# Redesigning a minibinder against a YHS domain-containing protein

The target is a bacterial YHS domain-containing protein, possibly a single domain of it. Its site combines acidic loops, a patch of sulfur-containing and aromatic residues, and a basic helix.

Target sequence: MKLFLIPLISFLYIAISNAENKECPIMVGDEIDEEEVVEFEGKKVYFCCTACVKIWDKNPKYIIKAMPKLLPQFSGMDEKLGLDKVELLDQRMCPVYNERLVTPDSPTVEVEGKTVYLYNKSALRRFNKSPEKYIEKAIKEGLLPQLAKKG

Starting binder, 84 residues: GALDLLERLERRLRNRKDRKMRELLSRIRSHLERRERNGSSSAASEEARKKLRRLLYKLMDMVDEIDEDGAEIVDRIYDEAFGE

A model of the two together, with the target as the first chain:
Amino acid sequence: MKLFLIPLISFLYIAISNAENKECPIMVGDEIDEEEVVEFEGKKVYFCCTACVKIWDKNPKYIIKAMPKLLPQFSGMDEKLGLDKVELLDQRMCPVYNERLVTPDSPTVEVEGKTVYLYNKSALRRFNKSPEKYIEKAIKEGLLPQLAKKG
Amino acid sequence: GALDLLERLERRLRNRKDRKMRELLSRIRSHLERRERNGSSSAASEEARKKLRRLLYKLMDMVDEIDEDGAEIVDRIYDEAFGE
């Protein structure tokens, strides 16, 4: 009778509390590695590699706000996490490694007075070898909206 | 070609005892060998191409932390594999 409602509510709460991401939120499309895990706000977060764990550790709230569909364990927690105070970059992905998220902590270059973010040192090195190529391609693909507005 | 560059990279890294890196190198070699035999014009070939790109990205991250000259070789492998 009344016990039926109590178990149902508990089951729903446990399921919501234990939601886990199934792919890396930083290297989009990559499988997770169960050994690459952190805990944040009582939730487990999985990554494809150690480099992604290090990026997460620098700014987890930014990544949660930037990639909400890949982090279902934080659904509905915007107020608790203070995500209204997190400002997203205009740029989401790296112009060199197009499936990799950039953050405010990512390396930068200045292009025509605008800040362009690059995933890591390797992306910066590749970008600097052929900056016009990566800029042209990235603008065409909509990856650098901060440059396209002067269109 | 890309397999020759991978062999050079493997020689540079031969004394590294990183299991994940060794598995990654082995997976990349298998992809490059299969790709050289089979060409690249089918849907299955497109999925294999995406997988190889992701493996090379991960290898770059690992090698860039320990061997800058090795990271340059990874860049060249990528350019050979994807026409850059």
């Amino acid at each position: 009778m009344k016990l039926f409602l109590i178990p149902l509510i508990s089951f729903l709460y446990i399921a919501i509390s234990n939601a886990e991401n199934k792919e890396c939120p930083i290297m989009v499309g990559d499988e997770i590695d169960e050994e690459e895990v952190v805990e944040f706000e009582g939730k487990k977060v999985y990554f494809c590699c150690t480099a992604c764990v290090k990026i997460w550790d620098k700014n987890p709230k930014y990544i949660i706000k930037a990639m909400p569909k890949l982090l279902p364990q934080f659904s509905g927690m915007d107020e608790k996490l203070g995500l209204d105070k997190v400002e997203l970059l205009d740029q989401r992905m790296c112009p060199v490694y197009n499936e990799r998220l950039v953050t405010p902590d990512s390396p930068t270059v200045e292009v025509e007075g605008k800040t362009v973010y690059l995933y890591n040192k390797s992306a910066l090195r590749r970008f600097n070898k052929s900056p016009e190529k990566y800029i042209e391609k990235a603008i065409k693909e909509g990856l650098l909206p901060q440059l396209a507005k002067k269109g | 070609g890309a397999l020759d560059l991978l062999e050079r990279l493997e020689r540079r890294l031969r004394n590294r005892k990183d299991r994940k890196m060794r598995e990654l190198l082995s997976r990349i070699r298998s992809h490059l060998e299969r790709r050289e035999r089979n060409g690249s014009s089918s849907a299955a070939s497109e999925e294999a191409r995406k997988k190889l790109r992701r493996l090379l990205y991960k290898l770059m991250d690992m090698v860039d932390e320990i061997d800058e000259d090795g990271a340059e070789i990874v860049d060249r492998i990528y350019d050979e594999a994807f026409g850059e």

All structures and outcomes here come from computational predictions of the interface, not from measurements. Each step modifies the parent sequence, meaning the best design so far, and is compared with it. Changes carry forward only where I say so.

## Step 1: Y57N/D61A/E72T/D79F

Binder Tyr57 rests on target Tyr97 and Arg100, Asp61 and Asp79 pair with target Arg100 and Arg126, and Glu72 grazes target Arg125. Under this variant, interaction is predicted to be strongly disfavoured. No reliable pose emerges, perhaps because so much acidity facing the arginines disappears.

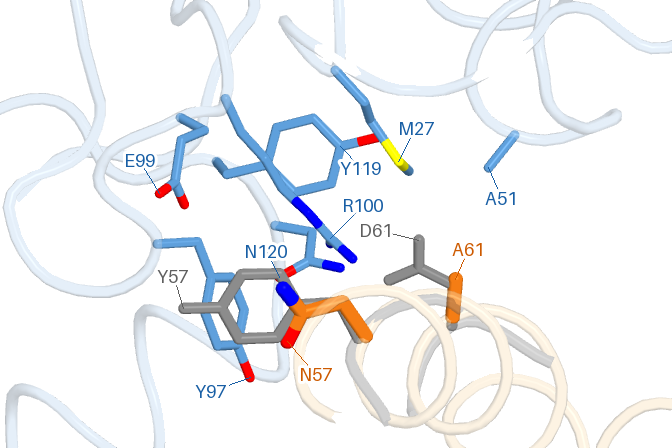
Y57N/D61A overlaid on the parent's pose near target Tyr97, Arg100 and Asn120, with old side chains gray, new ones orange and target residues blue. Dashes in these pictures mark polar contacts in a single prediction; the text counts only contacts that most of the models share.

## Step 2: R19T/K20Q/R54V/D75Y

Binder Arg19, Lys20 and Arg54 face the target's acidic loop, while Asp75 pairs with its basic helix. If the binder takes on these changes, its modelled engagement will likely be impaired. Its placement becomes uncertain, plausibly through lost charge pairing in both regions.

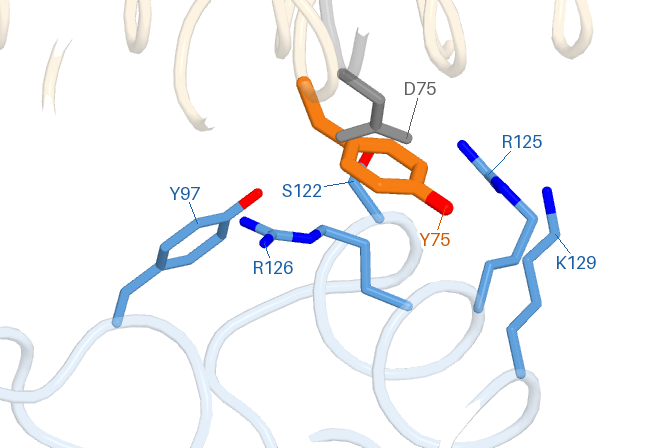
D75Y near target Arg125, Arg126 and Lys129.

## Step 3: Y57I/M62Q/D64E

Binder Tyr57 lies against target Tyr97 and Arg100, Met62 has no steady partner, and Asp64 skims the basic helix. Under these changes, predicted binding is far better, and this becomes the parent sequence. Ile57 meets target Met27 and Tyr97, while Glu64 reaches target Lys121 and Arg125. Removing the ring may let the helix settle, since binder Lys58 also gains target Met27 and Cys49.

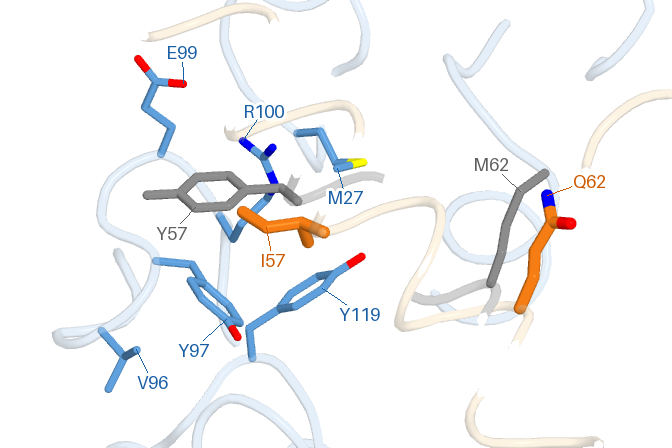
Y57I/M62Q near target Met27, Tyr97 and Arg100.

## Step 4: M60V/D61A

Binder Met60 touches target Ser122, and Asp61 hydrogen-bonds to target Tyr119 and Asn120. With this pair, the binder ends up binding better in the model, and both changes stay. Val60 keeps its partner, Ala61 makes only glancing contact, and binder Gln62 gains target Cys49. Smaller side chains may fit more easily here, so D61A alone need not explain step 1.

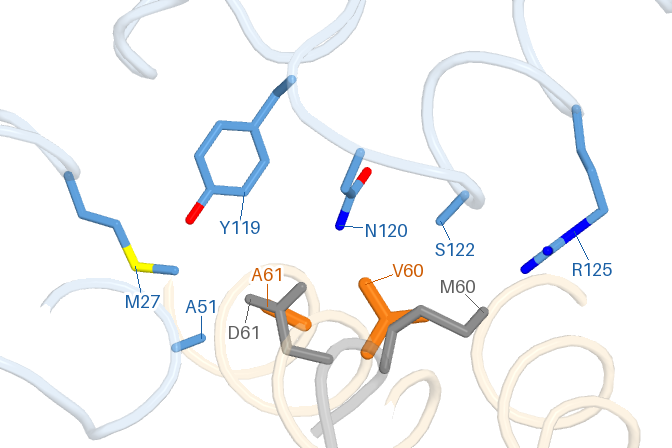
M60V/D61A near target Tyr119, Asn120 and Ser122.

## Step 5: K58E/E68Y/E72A

Binder Lys58 lies across target Met27, Cys48 and Cys49 and pairs with Asp30. Binder Glu68 and Glu72 border target Lys121 and Arg125. For predicted binding, these changes are very harmful. Glu58 sits near the equally negative target Asp30, suggesting repulsion, while Tyr68 and Ala72 hardly reach the target.

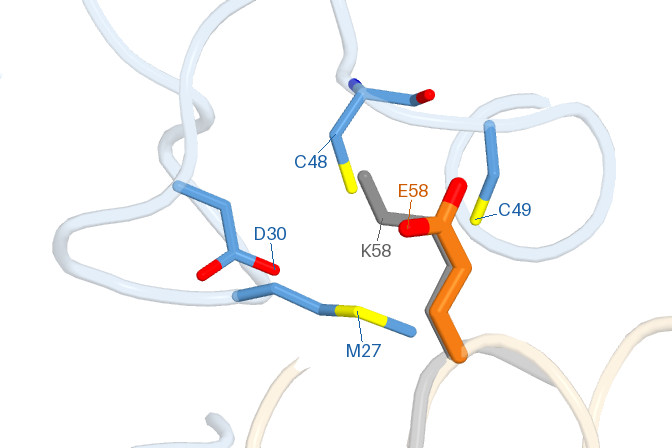
K58E near target Met27, Asp30, Cys48 and Cys49.

## Step 6: S45G/I57E

Binder Ser45 has no steady partner, and Ile57 rests on target Tyr97 and Arg100. Checked in silico, this looks like a wash. Glu57 keeps that packing and adds a salt bridge to target Arg100, which may only repay the cost of partly burying a charge.

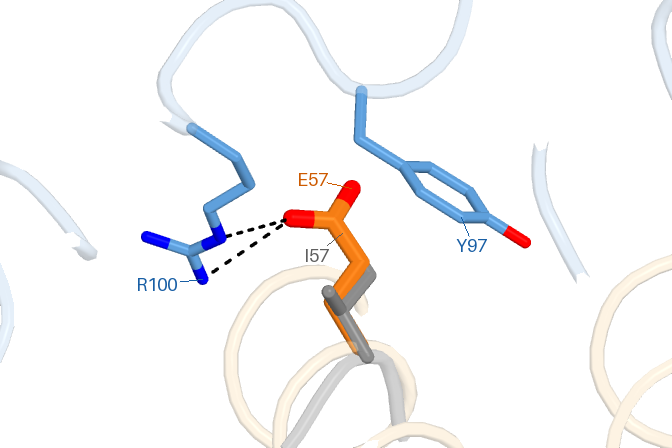
I57E near target Tyr97 and Arg100.

## Step 7: K58L/A71Y

Binder Lys58 pairs with target Asp30, and Ala71 grazes target Arg125. Under this variant, interaction is expected to be strongly disfavoured. Leu58 still meets target Met27 and Cys49 but cannot form the salt bridge, while Tyr71 lies against target Lys121 and Ser122. Lost charge, added bulk or both could be responsible.

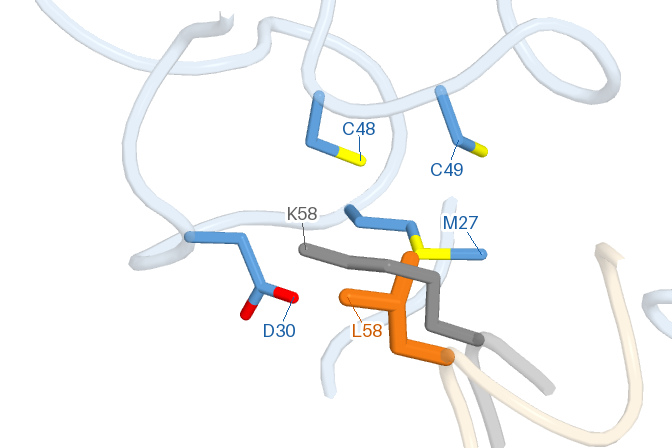
K58L near target Met27, Asp30 and Cys49.

## Step 8: A61G/D75N

Binder Ala61 brushes target Ala51 and Asn120, while Asp75 bonds with target Ser122 and Arg125. With these changes, modelled engagement will likely be severely impaired. Asn75 hydrogen-bonds to target Tyr97 but loses the salt bridge, and binder Tyr78 loses its packing there. Glycine may also loosen the helix.

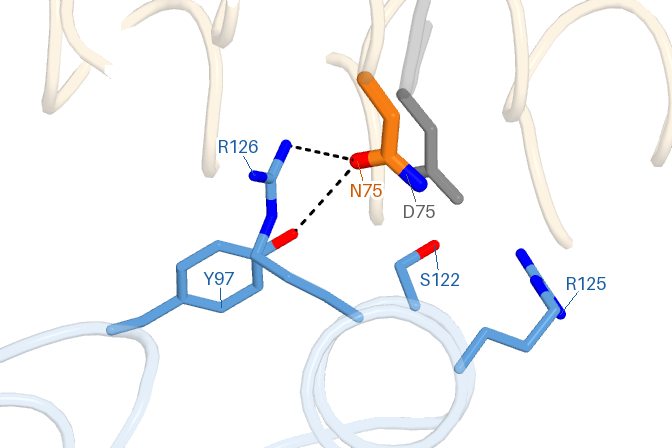
D75N near target Tyr97, Ser122 and Arg125.

## Step 9: R19K/R54E/E64D

Binder Arg19 pairs with target Glu35, Arg54 pairs with target Asp30 and Glu99, and Glu64 hydrogen-bonds to the target backbone. Under these changes, computed binding is worse. Lys19 loses contact, Asp64 trades the backbone bonds for target Arg125, and Glu54 sits beside target Asp30, where it is probably repelled.

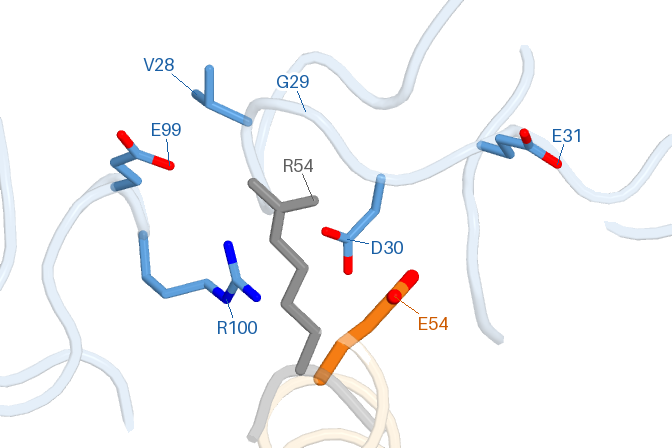
R54E near target Asp30, Glu99 and Arg100.

## Step 10: E47A/E65L/E68D/D79S

Binder Glu47 has no steady partner, Glu65 and Glu68 skim target Lys54 and Lys121, and Asp79 pairs with target Arg126. Here the binder ends up with better predicted binding, giving a new parent sequence. Leu65 covers target Thr50, Ala51 and Lys54, Asp68 pairs with target Lys121, and Ser79 hydrogen-bonds to target Arg126. Nonpolar burial and the new charge pair probably help, though neither is tested alone.

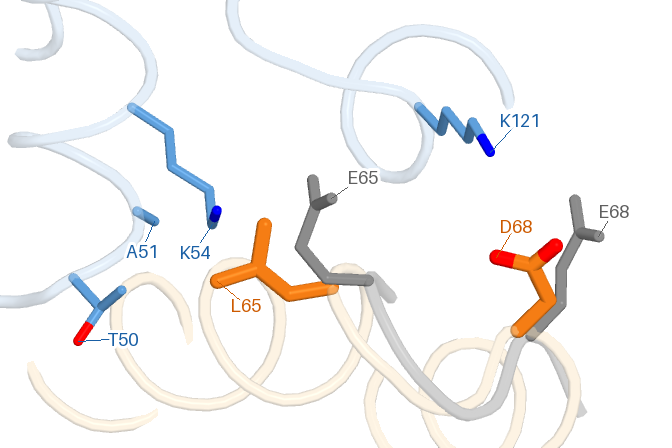
E65L/E68D near target Thr50, Ala51, Lys54 and Lys121.

## Step 11: A61Q/E64Q/Y78T/S79N

Binder Ala61 and Glu64 sit by target Asn120, Tyr78 lies on target Tyr97 and Arg126, and Ser79 bonds to that arginine. For modelled binding, this set is very harmful. With no dependable pose, I can only suspect crowding at binder position 61 and the loss of the ring.

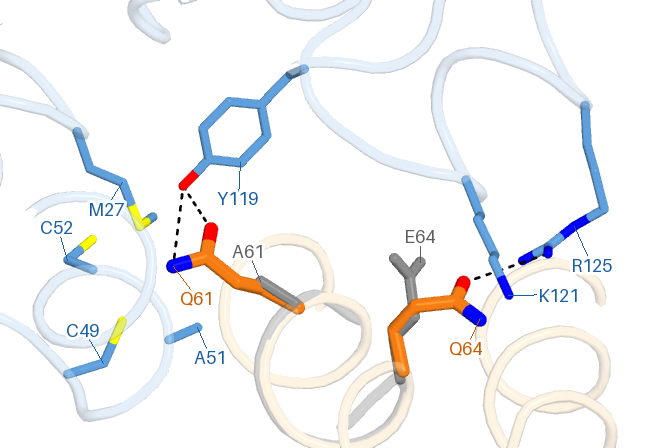
A61Q/E64Q near target Ala51, Tyr119 and Lys121.

## Step 12: R19I/R54K/L65R/D75E

Binder Arg19, Arg54 and Asp75 pair with target Glu35, Glu99 and Arg125 respectively, and Leu65 covers the target's Thr50 patch. Checked computationally, this looks like a downgrade. Glu75 keeps its salt bridge, but binder Ile19 and Lys54 lose theirs, and Arg65 approaches the target's own Lys54. Poorer charge matching is the likely cause.

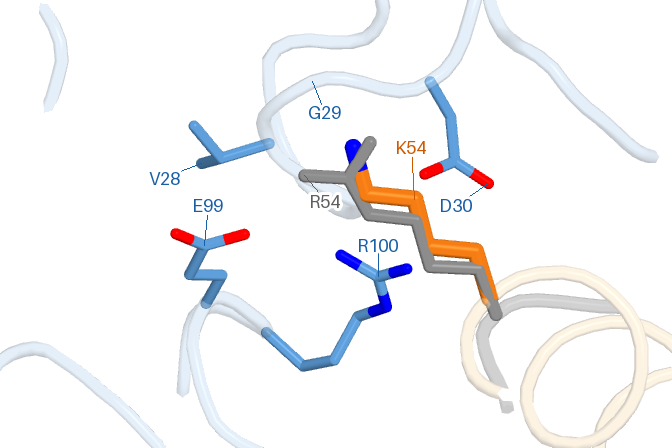
R54K near target Gly29, Asp30 and Glu99.

## Step 13: E64L/S79T

Binder Glu64 hydrogen-bonds to the backbone of target Lys121 and Ser122, and Ser79 bonds to target Arg126. Under this variant, predicted interaction is essentially unaffected. Leu64 retains the packing against target Asn120 and Lys121, and Thr79 keeps the hydrogen bond. Packing may therefore be enough at binder position 64.

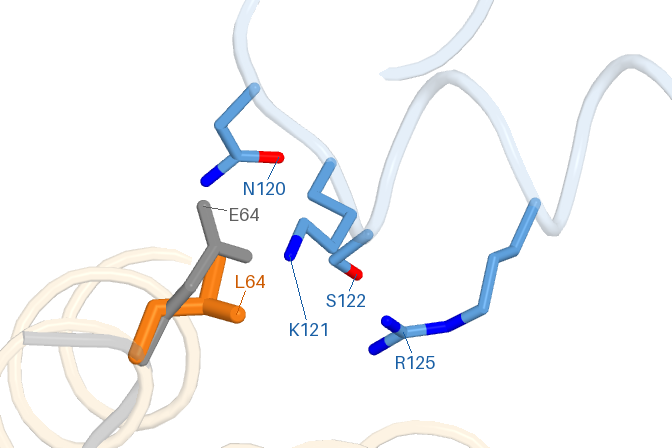
E64L near target Asn120, Lys121 and Ser122.

## Step 14: R54K/A71Y/D75Q/Y78F

Binder Arg54 holds target Gly29 and Glu99, Ala71 and Asp75 face target Arg125, and Tyr78 rests on target Tyr97 and Arg126. If the binder takes these on, its computed engagement will likely be badly impaired. The pose is too uncertain to explain why, although R54K and A71Y each appeared in an earlier setback.

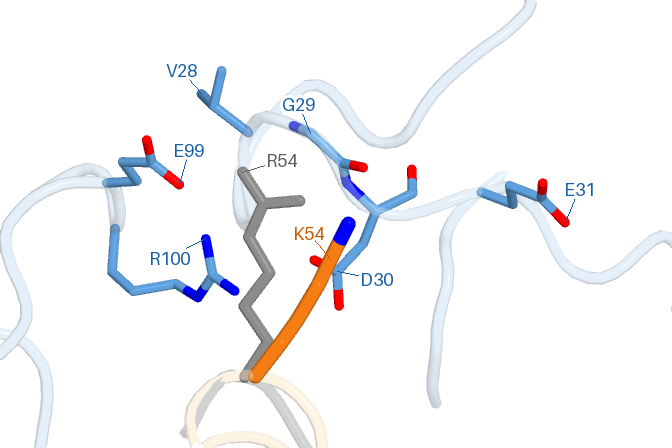
R54K overlaid on the parent's pose near target Gly29, Asp30 and Glu99.

## Step 15: I57Y/V60A/L65E/D68E

Binder Ile57, Val60, Leu65 and Asp68 touch target Tyr97, Ser122, Ala51 and Lys121 respectively. Under these changes, predicted binding is far worse. Tyr57 and Ala60 meet target Tyr97, and Glu65 and Glu68 pair with target lysines. However, the leucine's packing is gone and binder Lys58 leaves target Met27 and Cys49, suggesting that the ring props the helix away.

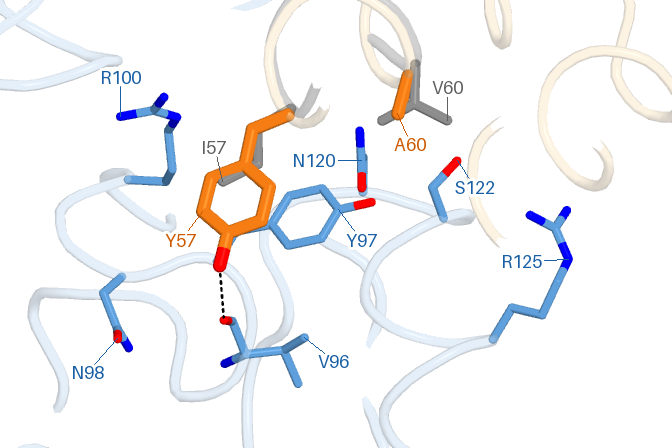
I57Y/V60A near target Val96, Tyr97 and Ser122.

## Step 16: R19F/K20R/K58E/D68Q

Binder Arg19, Lys20 and Lys58 form salt bridges along the acidic loop, and Asp68 pairs with target Lys121. For expected binding, this combination is very harmful. The pose shifts, and among the changed residues only Arg20 keeps a salt bridge, to target Glu36. The lost charges probably helped to position the binder.

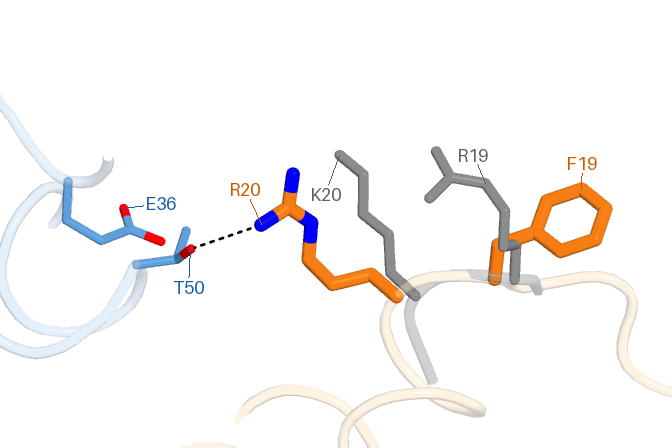
R19F/K20R near target Glu36 and Thr50, with the parent overlaid on the variant's pose.

## Step 17: A71V/Y78E

Binder Ala71 grazes target Arg125, and Tyr78 lies against target Tyr97 and Arg126. Checked in silico, this looks like a major downgrade. Val71 makes little contact, and Glu78 forms a salt bridge with target Arg126. That apparently cannot replace the ring's broad packing, though the valine may share the blame.

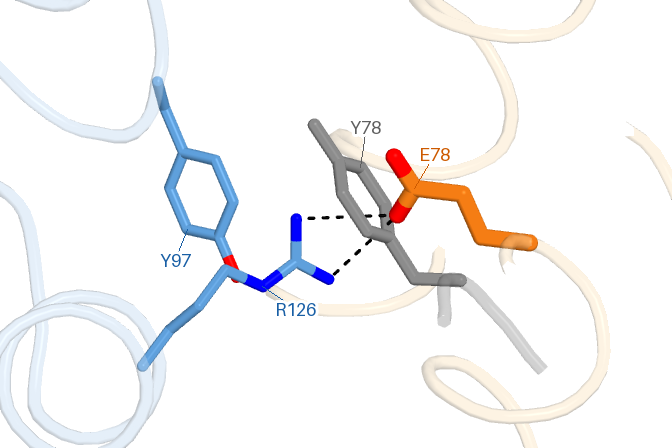
Y78E near target Tyr97 and Arg126.

## Step 18: K20N/K58Y/L65D/A71R

Binder Lys20 and Lys58 pair with the acidic loop, Leu65 covers target Thr50 and Ala51, and Ala71 borders target Arg125. Under this variant, interaction is predicted to be strongly disfavoured. No trustworthy pose results, plausibly because salt bridges and nonpolar packing are removed together.

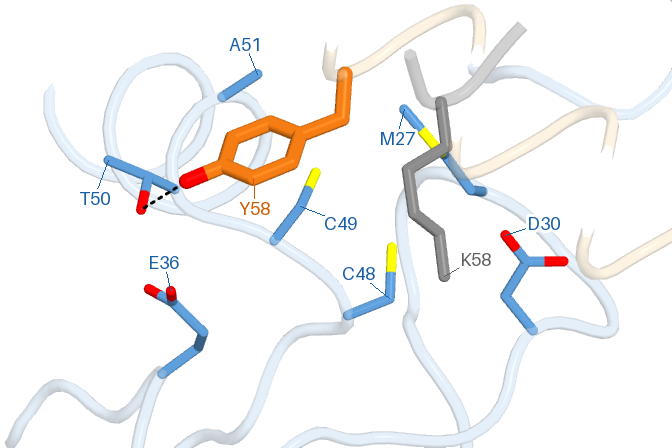
K58Y near target Met27, Asp30 and Cys49.

## What this target wants from a binder

The best design comes from step 10 and is predicted to bind far better than the start. It carries E47A/Y57I/M60V/D61A/M62Q/D64E/E65L/E68D/D79S.

Final sequence: GALDLLERLERRLRNRKDRKMRELLSRIRSHLERRERNGSSSAASEAARKKLRRLLIKLVAQVELIDDDGAEIVDRIYSEAFGE

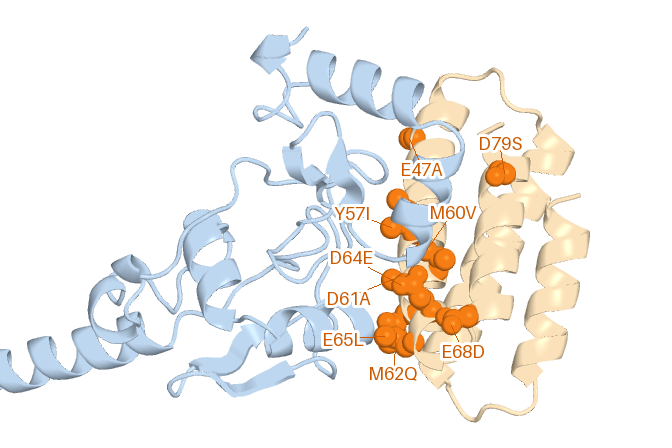
The final complex, with the target pale blue, the binder pale orange and side chains that differ from the start as orange spheres.

Because changes came in groups, preferences at single positions are inferences. The predictions favour positive binder residues facing the target's acidic loops: Arg19 and Lys20 by target Glu35, Arg54 by target Glu99, and especially Lys58, whose chain crosses target Met27 and Cys49 while its charge meets Asp30. Against the basic helix, they favour binder Asp68 and Asp75, with the Tyr78 ring spanning target Tyr97 and Arg126.

In the centre, they favour compact binder residues (Ile57, Val60 and Ala61), with Gln62 and nonpolar Leu65 against target Thr50 and Ala51. The binder appears to tolerate Glu57, Leu64 and Thr79.

The predictions argue against acids at binder positions 54 and 58, a ring at 57, charge at 65, extra bulk at 71, a neutral residue at 75, and giving up the ring at 78 for a salt bridge.